# Shaping a minibinder for an SRPBCC family protein

The target is an SRPBCC family protein from Actinomycetes.

Target sequence: MVTRISATGPAPASTAWSRYVTREAWPTWAPHIRRVRPEGEIRPGDRGVVLGPLVSFVPYTILERDDALRRWSWWVGVGPVGVRLDHGVDEGPEGTTAWADVHLPAPVVAIYRPLAGSALRRLVGG

Starting binder, the first parent: MVEEVVKEFKKSPLYKDVSVETLRKGVKEYAEAMMQDPIALMFFRSLAESLSASKSPDAQEMGRLFMKLAEGVEASQ

This is the structural model for those sequences.
Amino acid sequence: MVTRISATGPAPASTAWSRYVTREAWPTWAPHIRRVRPEGEIRPGDRGVVLGPLVSFVPYTILERDDALRRWSWWVGVGPVGVRLDHGVDEGPEGTTAWADVHLPAPVVAIYRPLAGSALRRLVGG
Amino acid sequence: MVEEVVKEFKKSPLYKDVSVETLRKGVKEYAEAMMQDPIALMFFRSLAESLSASKSPDAQEMGRLFMKLAEGVEASQ
Repeated sequence: MVTRISATGPAPASTAWSRYVTREAWPTWAPHIRRVRPEGEIRPGDRGVVLGPLVSFVPYTILERDDALRRWSWWVGVGPVGVRLDHGVDEGPEGTTAWADVHLPAPVVAIYRPLAGSALRRLVGG
Repeated sequence: MVEEVVKEFKKSPLYKDVSVETLRKGVKEYAEAMMQDPIALMFFRSLAESLSASKSPDAQEMGRLFMKLAEGVEASQ
């Protein structure tokens, strides 16, 4: 099952997209991320790690990136143990919407939703 | 343990609009996964610690709640 989390805010869509695909920007909007390795923009096939404030890390693999549609996806975890996440940015009359499609059942995502929602609100904020 | 953790989550403004039934199902899924896989517990605890160290108040509250869940699993083992 796939469950969507989204947030809408005043940032231009190009800005929100840049924040999504620029790994150096991730700590500026994701409250649990201190650093991301490697540096630079994401590319399909990239493998790396997300580093937290303490001695913690989560490996990942970038799956897809489509700049025309402003979509990207990644596998967060190692080997068969992980979660697929699909992301996008859409323009609309209320502002820019950033979203995450989490490939987990709704009750599991409900626990995660405030964290992801807070991060997405920052992503689309000023 | 699940019911105690669910009560803590439901008291938080972050989960005010999530039904007790949904919280119970979600907490139970996380707890069962962590009881079966010590690596999952380790990652979840690290996430809770990282959130607790954040300067964001919402992240700090999330970290507190996630820590309650991790501690509940640890105490039951």

Every structure here, and every gain, loss or tie in binding, is computed rather than measured.

## The binder's Y15 loop and helix 3

Problem: Binder Y15 lies against target I111 and P114 and hydrogen-bonds to the I111 backbone, while F43 in helix 3 grazes target F57. Is Y15L+F43V expected to keep, gain or lose binding?

Solution: It is likely to lose a great deal. The variant has no reliable pose. Losing the tyrosine's contacts may matter, but the two changes cannot be separated.

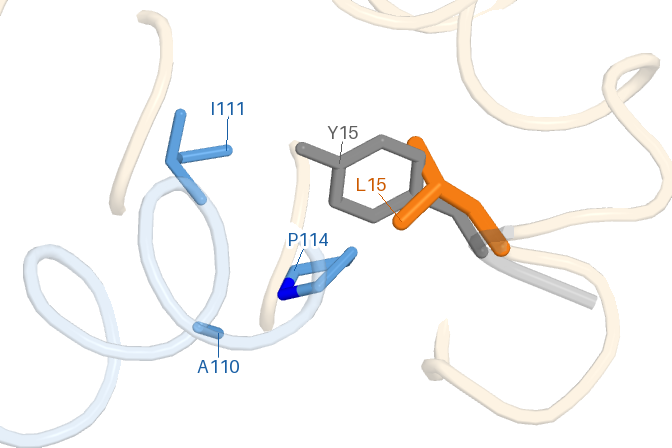
Y15L laid onto the parent's pose, with the old side chain gray, the new one orange and target A110, I111 and P114 blue. In every panel, a dashed line is a polar contact in that particular model; the discussion ignores those that don't recur across predictions.

Problem: Binder S46, in helix 3, rests on target S56. In the model, does Y15L+S46Y, which again replaces the loop tyrosine, tighten or loosen the complex?

Solution: It loosens the modelled complex greatly, leaving no trustworthy pose. Y15L is common to both losses, making it a suspect, though it is never tested alone.

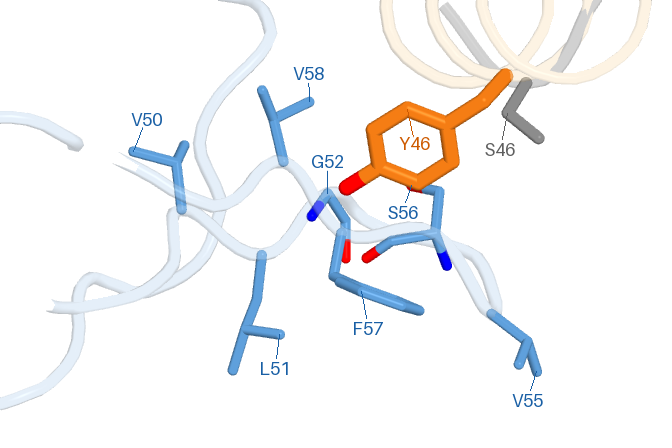
S46Y laid onto the parent's pose near target V55, S56 and F57.

Problem: Binder K25, in helix 2, leans on target P107. How does predicted affinity respond to K25L+S46Y?

Solution: Predicted affinity falls. The binder's placement is uncertain even with Y15 intact. Tyrosine may be too bulky beside target S56, although K25L could also contribute.

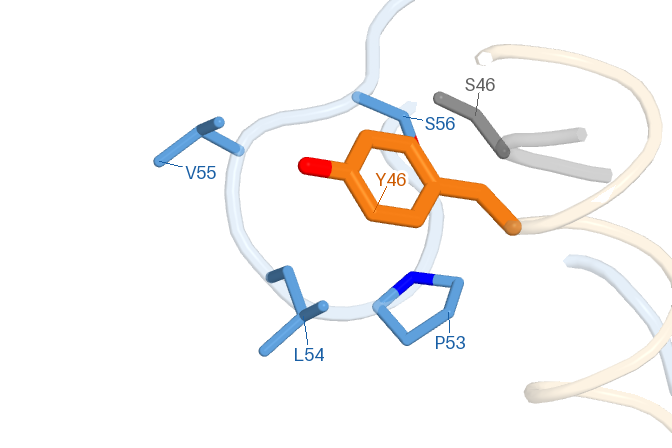
S46Y beside target P53, L54, V55 and S56.

## Around the target helix bearing I111

Problem: Binder M62, in helix 4, touches target P114 and L115. Going by the prediction, would I regret ordering M62K?

Solution: Probably, since predicted binding gets far worse. No dependable pose emerges. The likely reason is that lysine brings a charge onto a nonpolar patch, where nothing compensates it for leaving water.

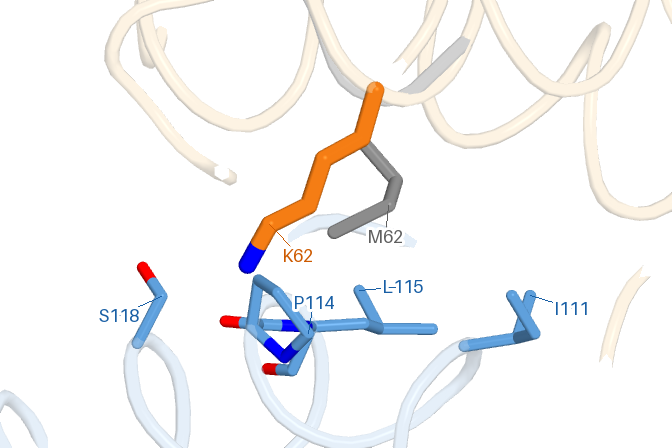
M62K laid onto the parent's pose near target I111, P114, L115 and S118.

Problem: Binder T22, in helix 2, brushes target P107 and A110, near where binder Y15 bonds to target I111. Should Y15F+T22D keep, gain or lose binding?

Solution: It is likely to keep about the same binding, and the parent stays. Binder F15 gives up the hydrogen bond but still covers target I111 and P114, while binder D22 remains peripheral. Several other contacts shift, but the result suggests that the ring matters more than its hydroxyl.

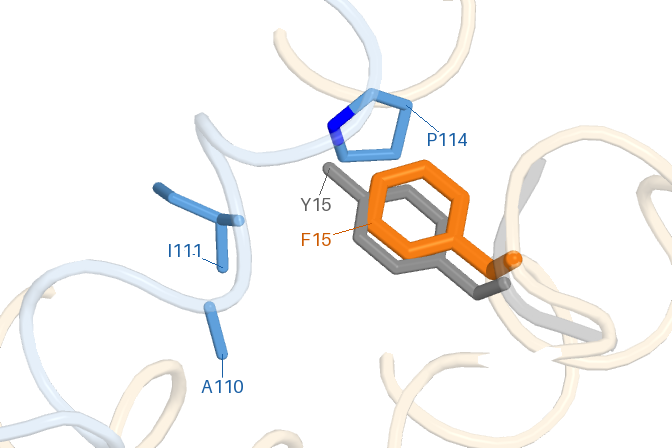
Y15F with target A110, I111 and P114.

Problem: In helix 2, binder G26 skims target P107, V108 and I111. In helix 3, S46 meets target S56, E49 grazes target L54, and L51 contacts target H32 and L115. Does G26W+S46L+E49W+L51V tighten or loosen the modelled complex?

Solution: It loosens it severely, and the new contacts cannot be read with confidence. Tryptophan may not fit where glycine lets the helices approach closely, but any of these changes could share the blame.

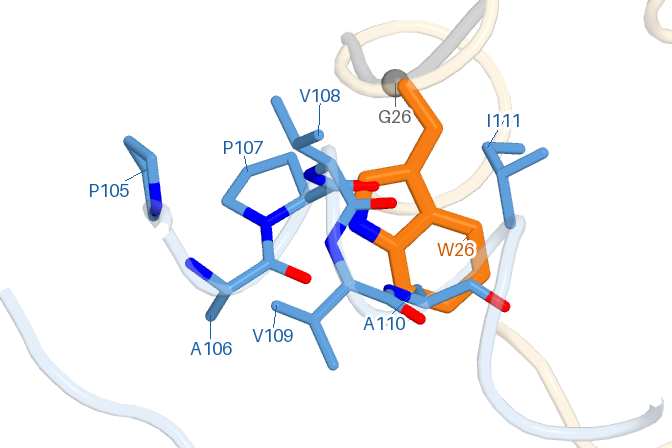
G26W laid onto the parent's pose near target P107, V108 and I111.

Problem: Binder S50, in helix 3, touches target P53 and hydrogen-bonds to target S56, while binder M62 covers target P114 and L115. What happens to predicted affinity with S50H+M62W?

Solution: Predicted affinity drops. The model settles on no convincing arrangement. Both replacements are larger and more rigid, so crowding is plausible.

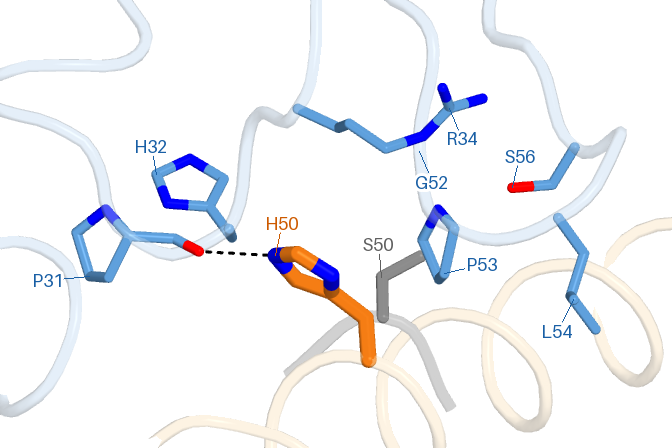
S50H among target H32, P53 and S56.

Problem: Binder Y30, in helix 2, sits against target V108 and I111 and hydrogen-bonds to the V108 backbone. Is Y30I an order I'd regret?

Solution: No, predicted binding improves greatly, and this variant becomes the parent. Binder I30 loses the hydrogen bond but keeps both neighbors and adds target Y112. Binder F44 and F66 also reach that tyrosine, and binder S50 meets target H32, though binder F9 leaves target I111. The compact, branched side chain probably lets the nonpolar surfaces fit more closely.

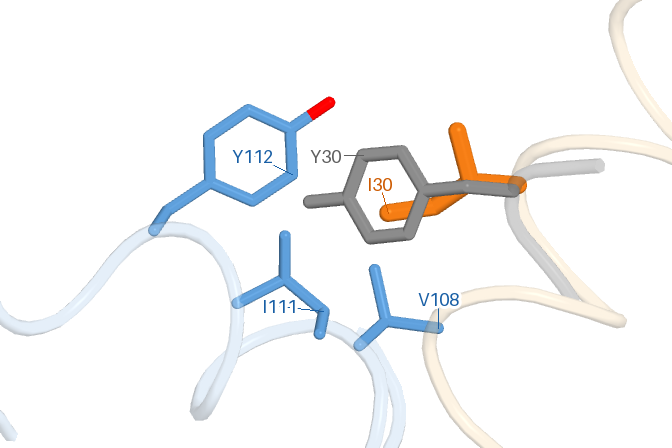
Y30I with target V108, I111 and Y112.

## Along binder helices 2 and 3

Problem: In the new parent's helix 3, I39 lightly touches target V78 and V81, and F43 lies on target V58, P59 and V78. Is I39A+F43A expected to keep, gain or lose binding?

Solution: It is likely to lose binding. Neither alanine holds a lasting contact, presumably because a methyl group is too short to reach these nonpolar target strands.

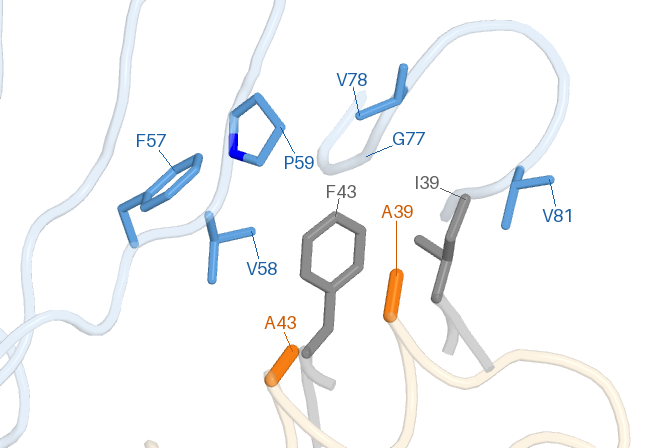
I39A+F43A opposite target V58, P59, V78 and V81.

Problem: In binder helix 2, T22 and K25 rest on target P107, G26 skims target P107, V108 and I111, and V27 just reaches target I111. Does T22K+K25I+G26L+V27W tighten or loosen the computed complex?

Solution: It loosens it sharply, with no credible pose. Both variants that enlarge binder G26 fare very poorly, hinting at limited room there, though neither isolates that change.

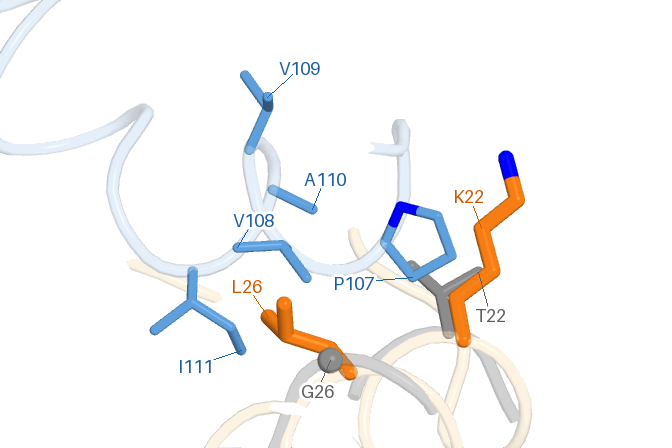
T22K+G26L laid onto the parent's pose near target P107, V108 and I111.

Problem: Binder I30 contacts target V108, I111 and Y112, and binder E49 grazes target P53. Binder E32 (helix 2) and M42 (helix 3) have no steady partner. Where does I30L+E32K+M42K+E49K take predicted affinity?

Solution: Predicted affinity falls. Binder L30 keeps the same partners, K32 and K42 stay free, K49 brushes target L54, and F9 regains target I111. These contacts do not explain the loss, though added positive charge or leucine's different shape might.

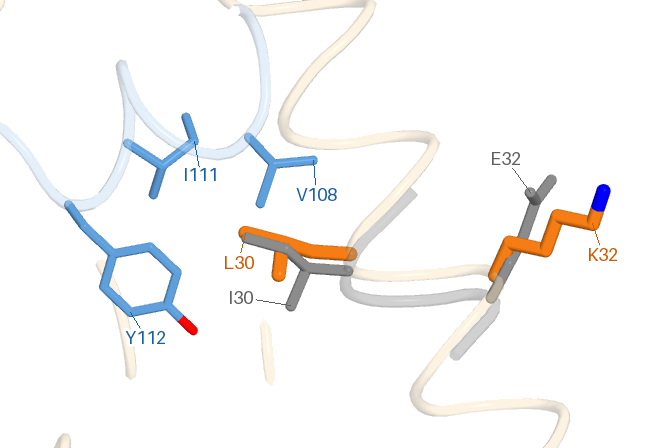
I30L+E32K with target V108, I111 and Y112.

## The binder's loops and neighboring helices

Problem: In the loops flanking helix 3, binder D37 grazes target V81, and binder S56 makes no consistent contact. Would I regret ordering D37S+S56D?

Solution: No, computed binding improves, and both changes join Y30I in the parent. Binder D56 forms a salt bridge with target R122, S37 still only grazes target V81, and binder S50 loses its packing against target P53. The new pairing of opposite charges is an appealing explanation, but D37S may contribute.

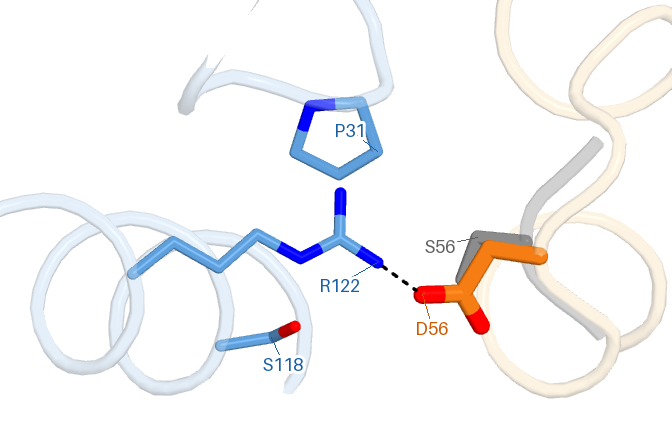
Binder S56D with target P31, S118 and R122.

Problem: Binder Y15 still covers target I111 and P114 with its hydrogen bond intact, and binder T22 rests on target P107. Should Y15I+T22W keep, gain or lose binding?

Solution: It is likely to lose heavily. Binder I15 retains only target P114, and W22 lies on target A106 instead of P107. Binder M62 lets go of target L115, while A59 picks up target P31. The loss fits a preference for an aromatic ring at position 15, although T22W clouds the comparison.

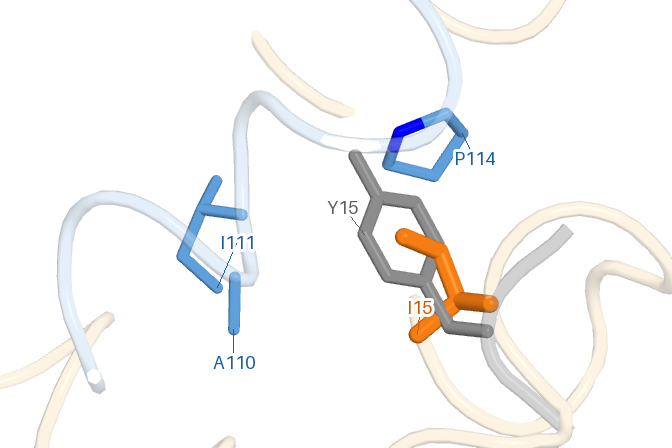
Y15I beside target A110, I111 and P114.

Problem: Binder F43 now spans target V58, P59, G77, V78 and V81, while binder T22 touches target P107. In the model, does T22R+F43L tighten or loosen the complex?

Solution: Neither. Modelled binding is about the same, so the parent stays. Binder L43 keeps only target V58 and V78, but R22 adds target A110. Binder I39 gains target V78, binder A59 meets target P31, and binder S54 hydrogen-bonds to that proline's backbone. These additions may offset leucine's smaller footprint.

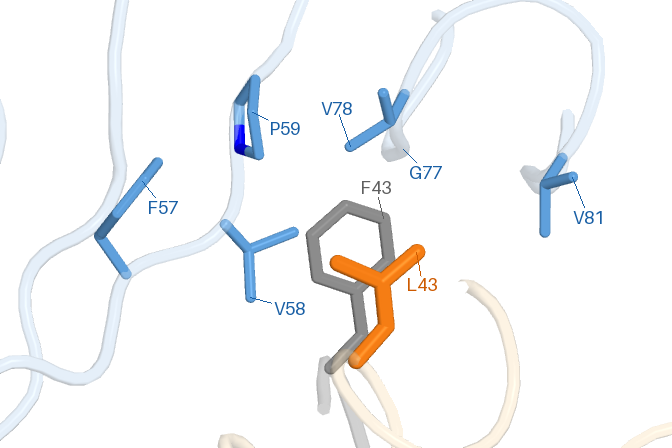
F43L facing target V58, P59, G77, V78 and V81.

Problem: Binder Y15 and T22 meet the target helix at I111 and P107, binder F43 covers the target strands, and binder D56 pairs with target R122. How does Y15F+T22D+F43A+D56S affect predicted affinity?

Solution: Predicted affinity falls steeply. Binder F15 keeps its packing without the hydrogen bond, D22 only grazes target P107, and A43 and S56 lose steady contact. Binder I39 leaves target V81, though S50 gains contacts with target H32 and P53. Since Y15F+T22D is neutral in an earlier parent, the lost strand packing and salt bridge are the likelier causes.

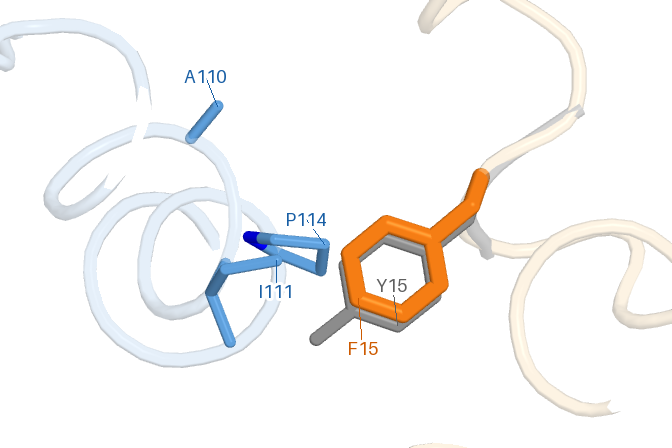
Y15F next to target A110, I111 and P114.

Problem: Binder Y15 holds target I111 and P114, and S46 rests on target S56. Binder A40 (helix 3) and A59 (helix 4) just reach target V81 and P31, respectively. Is Y15W+A40I+S46N+A59M something I'd regret ordering?

Solution: No, binding is predicted to improve, and all these changes are kept. Binder W15 preserves the packing and hydrogen-bonds to the backbone of target A110 and I111. Binder N46 stays on target S56 and bonds to the target F57 backbone. Binder I40 settles on target V81 as F43 leaves it, M59 covers target P31 and L115, and M62 adds target Y112. The larger side chains plausibly fill spare room, but none can be credited alone.

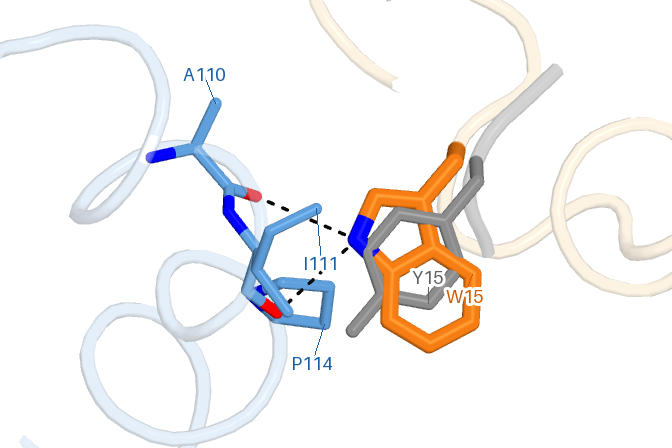
Y15W with target A110, I111 and P114.

## What this target wants from a binder

The best design carries Y15W+Y30I+D37S+A40I+S46N+S56D+A59M and is predicted to bind far better than the start.

Final binder: MVEEVVKEFKKSPLWKDVSVETLRKGVKEIAEAMMQSPIILMFFRNLAESLSASKDPDMQEMGRLFMKLAEGVEASQ

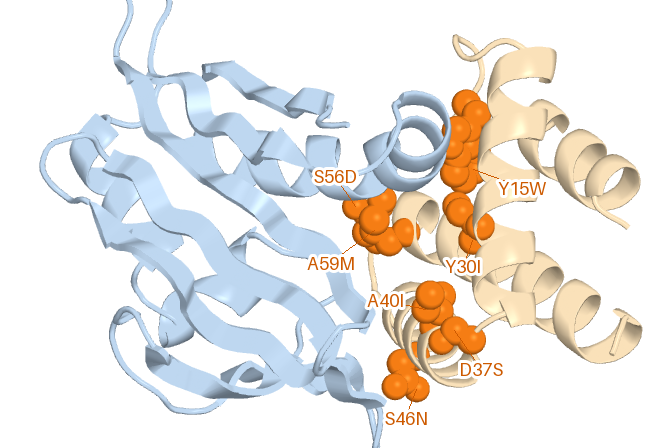
The final complex, with the target pale blue, the binder pale orange and side chains that differ from the start as orange spheres.

The predictions favor a close nonpolar fit along the target helix from P107 to L115. On the binder, that means an aromatic ring at 15, isoleucine at 30 and methionine at 62, supported by F44, L47, L51 and F66. The evidence is cleanest at 30 and 62, each changed alone.

Against the target strands, they favor a substantial hydrophobic residue at binder position 43, either phenylalanine or leucine, with isoleucines at 39 and 40. The best design also uses binder N46 to reach the target backbone, M59 to cover target P31 and L115, and D56 to pair with target R122. These preferences all rest on combined changes.

The predictions argue against lysine at binder position 62 and, less directly, against aliphatic residues at 15, alanine at 43, bulk at 26 and tyrosine at 46. A hydrogen bond need not be preserved at any cost: at position 30, the model prefers the side chain that gives one up and packs more widely.